Fitting a nanobody to a helical surface of thiamine phosphate synthase

How does a protein grip a surface where greasy side chains lie among charged ones? Covering the hydrocarbon is favorable, but stripping water from a neighboring lysine or glutamate has a price. That was the problem posed by a largely helical site on our target, thiamine phosphate synthase from Ruminococcus sp.

The target sequence was: MKIDNKTLMLYAVTDRGCLQGISLEEAVEQAILGGVGVVQLREKNISEYELLKEAEKLLKVCHKYSVPLIINDDYEIALKCGADGVHVGIEDAPVSEIRQIAGKDFIIGATAKTV

The starting binder, a nanobody of 126 residues, was: EVQLVESGGGLVQAGDSLRLSCTASGRTISPVLMAWFRQAPGKEREFVSVIRMFDGSTDYADSVRGRFSISADSAKNTVYLQMNSLKPEDTAVYYCAVEFRYDRDSIRDRSFYKHWGQGTQVTVSS

Structure prediction before any mutation:
Amino acid sequence: MKIDNKTLMLYAVTDRGCLQGISLEEAVEQAILGGVGVVQLREKNISEYELLKEAEKLLKVCHKYSVPLIINDDYEIALKCGADGVHVGIEDAPVSEIRQIAGKDFIIGATAKTV
Amino acid sequence: EVQLVESGGGLVQAGDSLRLSCTASGRTISPVLMAWFRQAPGKEREFVSVIRMFDGSTDYADSVRGRFSISADSAKNTVYLQMNSLKPEDTAVYYCAVEFRYDRDSIRDRSFYKHWGQGTQVTVSS
């Protein structure tokens, strides 16, 4: 899935600490209905299995509205679930291998890199 | 690059069993899907079975469902195909395929898989 550059995009990062009585899926859907055009899944202190299951649920919601889902840091989860991209904050992510696997439309965002 | 080593083919009689195996290597990132396809003489390469390495979920072509069983050893990047109640129409070259990303709608599609073994012959006589 590509980001459409003809439309102003609102970018949301998930924060489980801000949920009050609703599921993360419900919160993401409401954000999308409110105009969010890209969602990043960010979770801490959960197992890989739980993160993958959560990512699959959010992918279903996001893709219902043609919104890309980006996984924070964990490029293996992004590949395993078929997410639209990954945001890497660490220097040792194998960016060239990820690109080769996922193709030209896969989104790779980064905070900092060492050459 | 990616290397796939298949084994376990052979000549057997109808009703017999065989077990194929395939090991993937050559990448830092682990396999996400490992699949079996087969090609009989004069026919197109067709889907047989696939396993999702993460959770072990599987899918099968209708022609083999109930007779073939796919399994994996994720620690060894290895997939197995247990083929029971073999029939002459199962005669084919069996190919292992691997992909390093998931796409739910493409798991049966041979064009989705970029990495293939050289194949192992299975021959089932009457």
């Amino acid at each position: 899935m590509k980001i459409d550059n003809k439309t102003l995009m609102l970018y949301a990062v998930t924060d489980r600490g801000c949920l009050q009585g609703i599921s993360l899926e419900e919160a993401v859907e409401q954000a999308i209905l409110g105009g969010v055009g890209v969602v990043q899944l960010r979770e801490k202190n959960i197992s890989e299995y739980e993160l993958l299951k959560e990512a699959e649920k959010l992918l279903k919601v996001c893709h219902k509205y043609s919104v890309p889902l980006i996984i924070n840091d964990d490029y293996e989860i992004a590949l395993k679930c078929g997410a639209d991209g990954v945001h890497v904050g660490i220097e040792d992510a194998p960016v060239s291998e990820i690109r080769q696997i996922a193709g030209k439309d896969f989104i790779i965002g980064a905070t900092a890199k060492t050459v | 690059e990616v290397q796939l080593v298949e084994s376990g083919g052979g000549l057997v009689q109808a009703g017999d069993s065989l077990r194929l195996s395939c090991t993937a290597s050559g990448r830092t990132i682990s396999p996400v899907l490992m699949a079996w396809f087969r090609q009989a003489p004069g026919k197109e390469r067709e889907f047989v079975s696939v396993i999702r390495m993460f959770d072990g979920s599987t899918d099968y072509a209708d022609s083999v469902r109930g007779r073939f069983s796919i399994s994996a050893d994720s620690a060894k990047n290895t997939v197995y195909l247990q083929m029971n109640s073999l029939k002459p129409e199962d005669t084919a070259v069996y190919y292992c395929a691997v992909e390093f990303r998931y796409d739910r709608d493409s798991i049966r599609d041979r064009s989705f898989y970029k990495h293939w073994g050289q194949g192992t012959q299975v021959t089932v006589s009457s």

Nothing here was measured; every structure and every effect on binding was predicted. Residues are numbered sequentially along each chain, without an antibody numbering scheme. Each step made one or two swaps in the best design so far, which I will call the template.

The first step combined I29L in the binder's CDR1 loop with R52F in CDR2. I29 had rested against target Y75, L79, E97 and I101, with a backbone hydrogen bond to E97. R52 had formed a salt bridge with target E56 and a hydrogen bond to the backbone of K80. Judged against the template, the pair conferred greatly diminished predicted binding. No reliable bound arrangement emerged. Losing the arginine's polar contacts was a plausible cause, though the two swaps could not be separated.

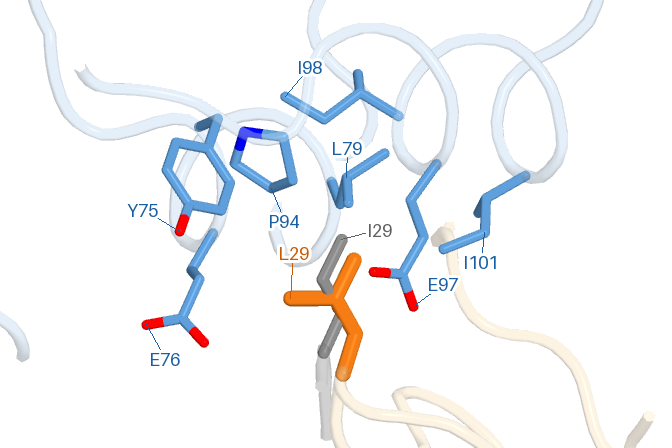
The I29L swap near target Y75, L79, E97 and I101, with the old side chain gray, the new one orange and target residues blue. The close-ups each come from a single predicted structure, whose polar contacts are dashed; only those that persist from model to model count as bonds in the text.

Next came Y102I in CDR3, where the tyrosine had touched target C81 and made a backbone-to-backbone hydrogen bond with L79. The consequence was weakened binding in the model. Isoleucine kept both contacts, and binder I29 picked up target I98, so the contacts did not explain the loss.

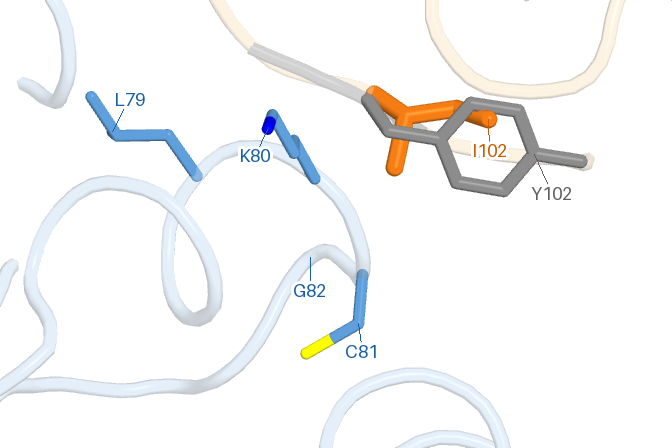
Y102I beside target L79, K80, C81 and G82.

The third step paired Y102I, at that same spot by target L79 and C81, with F54I in CDR2, whose ring had lain against target Y49 and L52. This variant was predicted to be strongly affinity-lowering, and it could not be placed with confidence. Since Y102I alone had cost less, trading the flat ring at 54 for a branched side chain probably added to the damage.

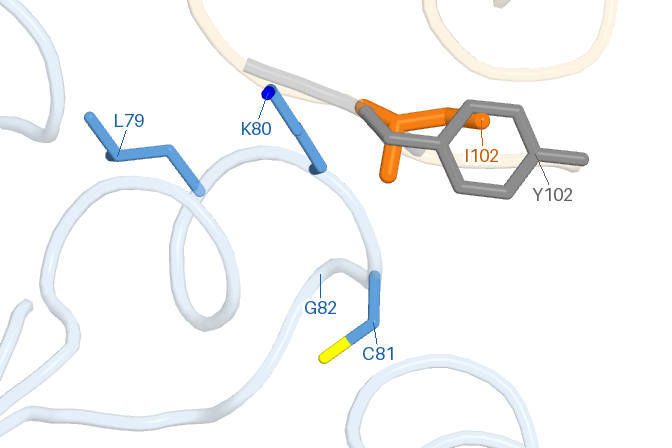
Y102I, one of the two swaps, with target L79 through G82.

R52S then put a short hydroxyl side chain in place of the arginine that had reached target E56 and the K80 backbone. After this swap, the binder was expected to bind far more loosely. Its position on the target was uncertain, presumably because serine could supply neither the reach nor the charge.

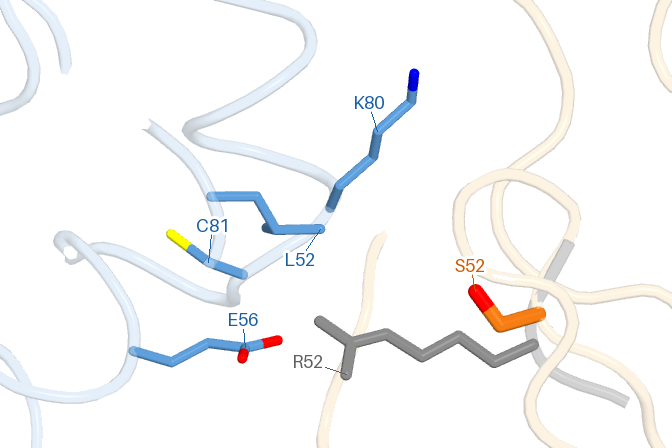
R52S with target L52, E56, K80 and C81.

F54Y added a hydroxyl to the ring that had met target Y49 and L52. Against the template, it conferred essentially no change in computed binding. The tyrosine contacted target L52 and K80 and hydrogen-bonded to E56, but left Y49, while binder R27 lost target I101. Gains and losses may have cancelled, and the starting design remained the template.

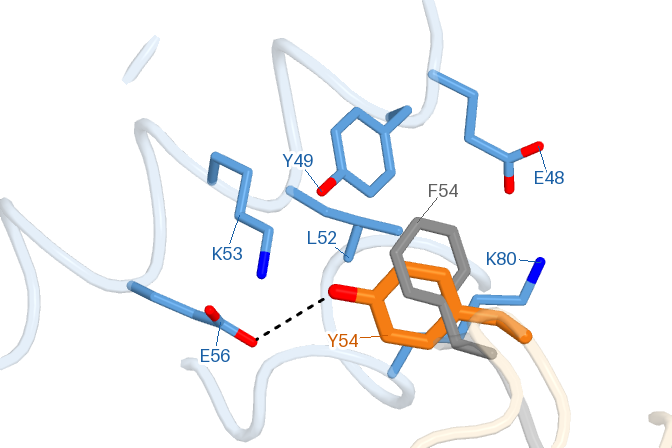
F54Y among target Y49, L52, E56 and K80.

The sixth step joined F54L, again at the ring by target Y49 and L52, to R101H in CDR3, where the arginine had leaned on target I101. The predicted consequence was weakened binding. The leucine met target L52 and K80, and the histidine met target L79 and I101. A smaller surface at 54 could have been responsible, but so could the loss of the arginine.

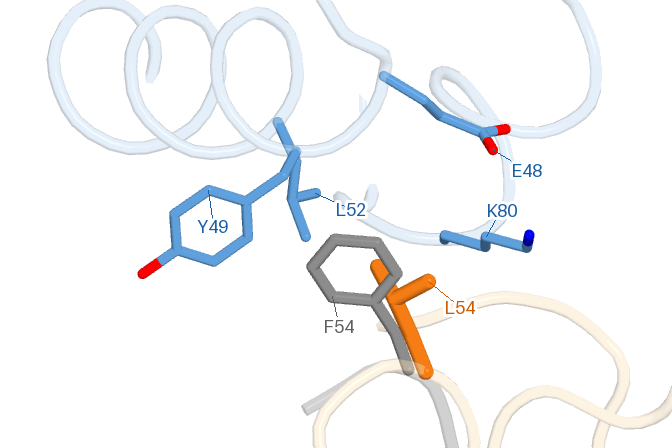
F54L with target E48, Y49, L52 and K80.

I29K put a charge where isoleucine had nestled among target Y75, L79, E97 and I101. The calculation classed it as roughly affinity-preserving. Lysine left that patch for a salt bridge with target E76. Elsewhere, binder T28 and R52 lost hydrogen bonds, R27 lost target I101, R52 approached the like charge of target K53, and binder R101 gained target L79. The new contacts apparently just offset the losses, and the swap was not kept.

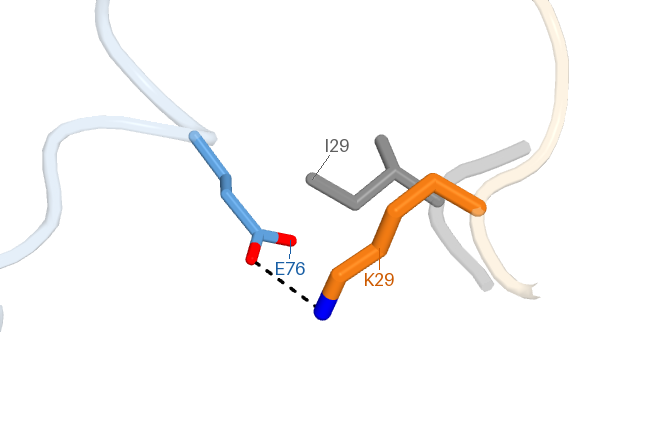
I29K and target E76, with the old binder laid onto the new pose.

V32Q changed a CDR1 valine that had sat against target K80. Afterward, the binder was predicted to bind much more loosely, and no trustworthy complex was found. Lysine has a long hydrocarbon stem, which a compact nonpolar neighbor may have suited better than a longer, polar glutamine.

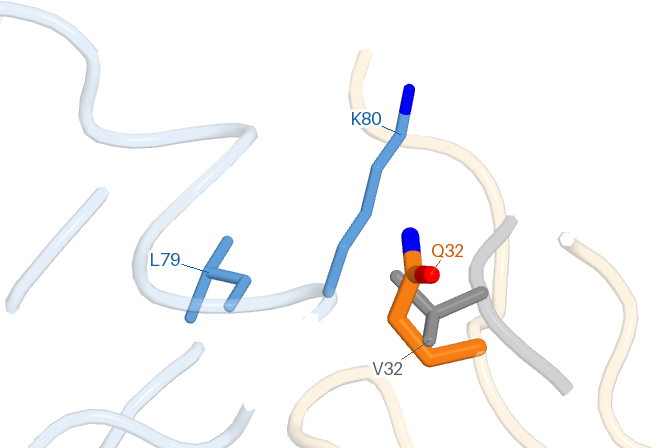
V32Q beside target L79 and K80.

Y102S removed the ring that had touched target C81, at the position whose backbone bonded to L79. Judged against the template, it conferred improved predicted binding and was carried forward. Serine kept the backbone bond and gave up C81. Binder R101 gained target L79 and binder R104 reached target K60, while F54 left target Y49, and R52 lost its bond to the K80 backbone and neared target K53. The small side chain perhaps let CDR3 settle differently.

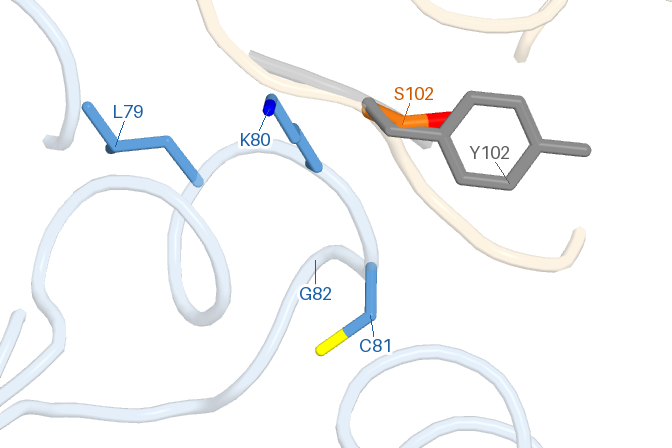
Y102S with target L79, K80, C81 and G82.

On that template, the tenth step made F54W and F100L. F54 had been touching target L52 and K80, and F100, in CDR3, target I101. The consequence was strengthened binding in the model, and both swaps joined the template. Tryptophan spanned target Y49, L52, K53 and K80 and hydrogen-bonded to the K80 backbone, while leucine retained I101. Binder K114 gained a bond to the backbone of target Q100, though I29 lost target L79 and its bond to E97. The indole's broad face and hydrogen-bond donor offered an attractive explanation, but the leucine may have shared the credit.

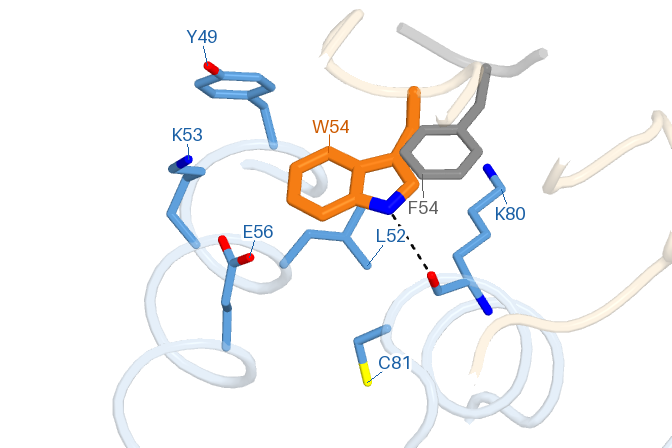
F54W among target Y49, L52, K53 and K80.

R52L removed the arginine that had paired with target E56 while lying near the positive K53. The variant was computed to be about affinity-preserving, and the template kept its arginine. The leucine only grazed target K80 and binder K114 lost its bond, but binder W54 now touched target E56 and binder R104 formed a salt bridge with it. That substitute partner might explain why this swap was tolerated when serine, in the starting design, had not been.

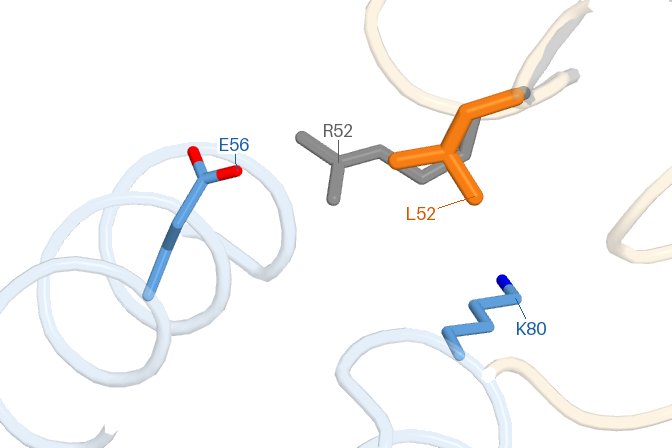
R52L with target E56 and K80.

The twelfth step combined W54F with R101Y. The tryptophan had covered target Y49, L52, K53 and K80. The arginine had lain along target L79, I101 and A102, hydrogen-bonding to the backbones of the latter two. After these swaps, the binder was expected to hold far more loosely, and its placement was unreliable. Both removed side-chain hydrogen-bond donors, so either could have mattered.

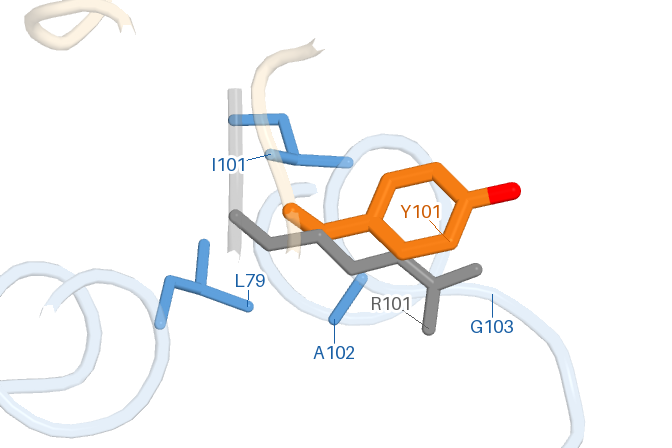
R101Y near target L79, I101, A102 and G103.

Then came R27I with L100Y. R27, in CDR1, had formed a salt bridge with target E97, and L100 had touched target I101. Relative to the template, the pair conferred sharply diminished predicted binding, with no dependable structure to inspect. The lost charge, a bulkier and more polar residue at 100, or both may have been responsible.

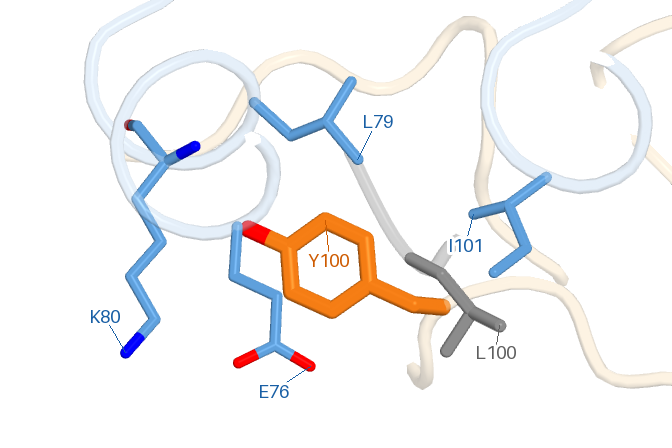
L100Y with target E76, L79, K80 and I101.

W54R changed only the tryptophan that had stretched across target Y49, L52, K53 and K80. The computed consequence was greatly weakened binding, and no convincing complex was obtained. My reading is that a flexible cation was a poor substitute for a broad ring, especially beside two target lysines.

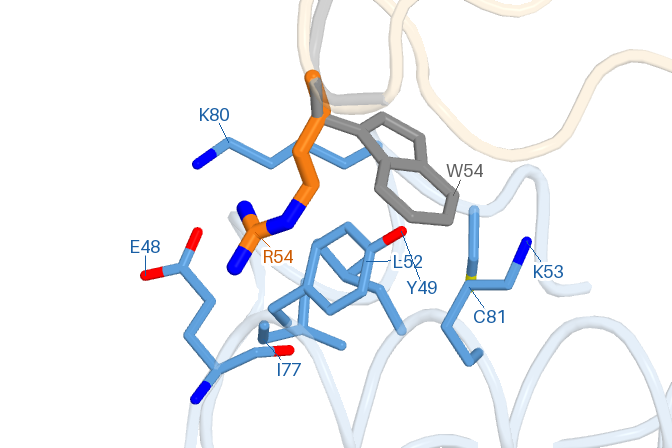
W54R near target Y49, L52, K53 and K80, with the variant laid onto the earlier design's pose.

R27W and L100V again altered the residues that had paired with target E97 and touched target I101, respectively. This variant was predicted to be strongly affinity-lowering. The new tryptophan merely brushed target I101, which valine still contacted. Binder I29 gained target Y75, but W54 lost target K53, R101 lost its packing against target I101, and K114 lost its hydrogen bond. Both variants lacking R27 had fared badly, suggesting that its salt bridge mattered, but both had also changed position 100.

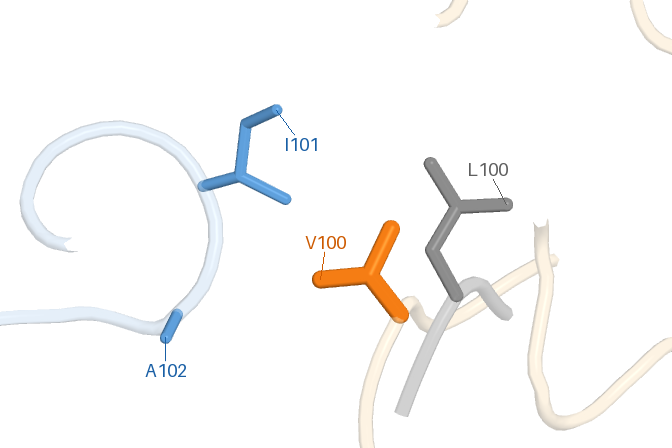
L100V beside target I101 and A102.

S102Y restored tyrosine where serine had made only the backbone bond to target L79. After this swap, the binder was predicted to bind tighter, and it became the template. The bond persisted and the ring lay on target C81 and G82, while binder I29 gained target Y75 and K114 lost its bond to target Q100. Serine had been preferred before positions 54 and 100 changed, so those swaps may have shifted the binder enough to give the ring a better seat.

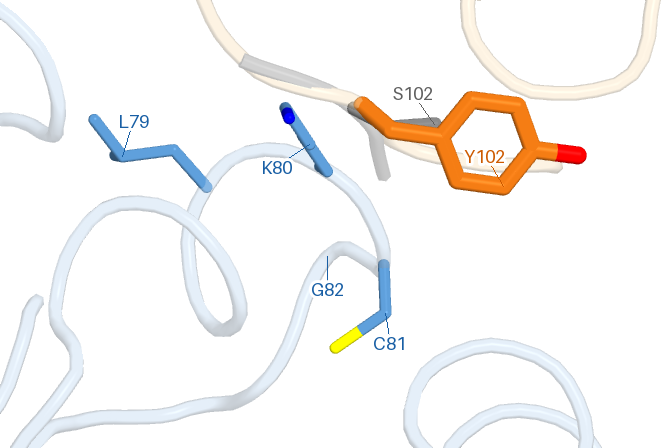
S102Y with target L79, K80, C81 and G82.

That design was the best overall. It differed from the start only by F54W and F100L, yet it was predicted to bind far better, with a confidently modelled interface. Its sequence was: EVQLVESGGGLVQAGDSLRLSCTASGRTISPVLMAWFRQAPGKEREFVSVIRMWDGSTDYADSVRGRFSISADSAKNTVYLQMNSLKPEDTAVYYCAVELRYDRDSIRDRSFYKHWGQGTQVTVSS

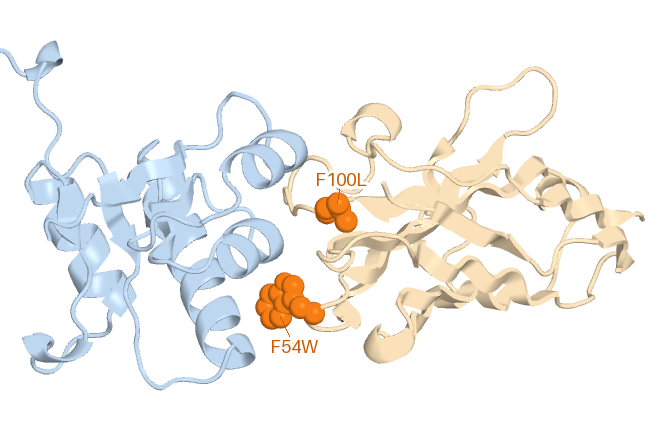
The whole final complex, with the target pale blue, the binder pale orange and the side chains changed by F54W and F100L as orange spheres.

So what did this target want? The predictions favored tryptophan at binder position 54, covering target Y49, L52, K53 and K80, together with leucine at 100 against target I101. They favored a compact valine at 32 on target K80, and isoleucine at 29 on the patch around target Y75, L79 and I101, although lysine there found a comparable alternative. Polar contacts completed the grip: binder R52 paired with target E56, and binder R101, Y102 and K114 bonded to the target backbone at A102, L79 and I101, respectively.

The predictions argued against aliphatic or positively charged residues at 54, glutamine at 32, isoleucine at 102, and leaving target E56 without a partner. Less certainly, since those swaps came in pairs, they argued against replacing the arginines at 27 and 101. And at 102 they favored serine in one setting and tyrosine in another, which made it a position worth revisiting once the rest of the interface had changed.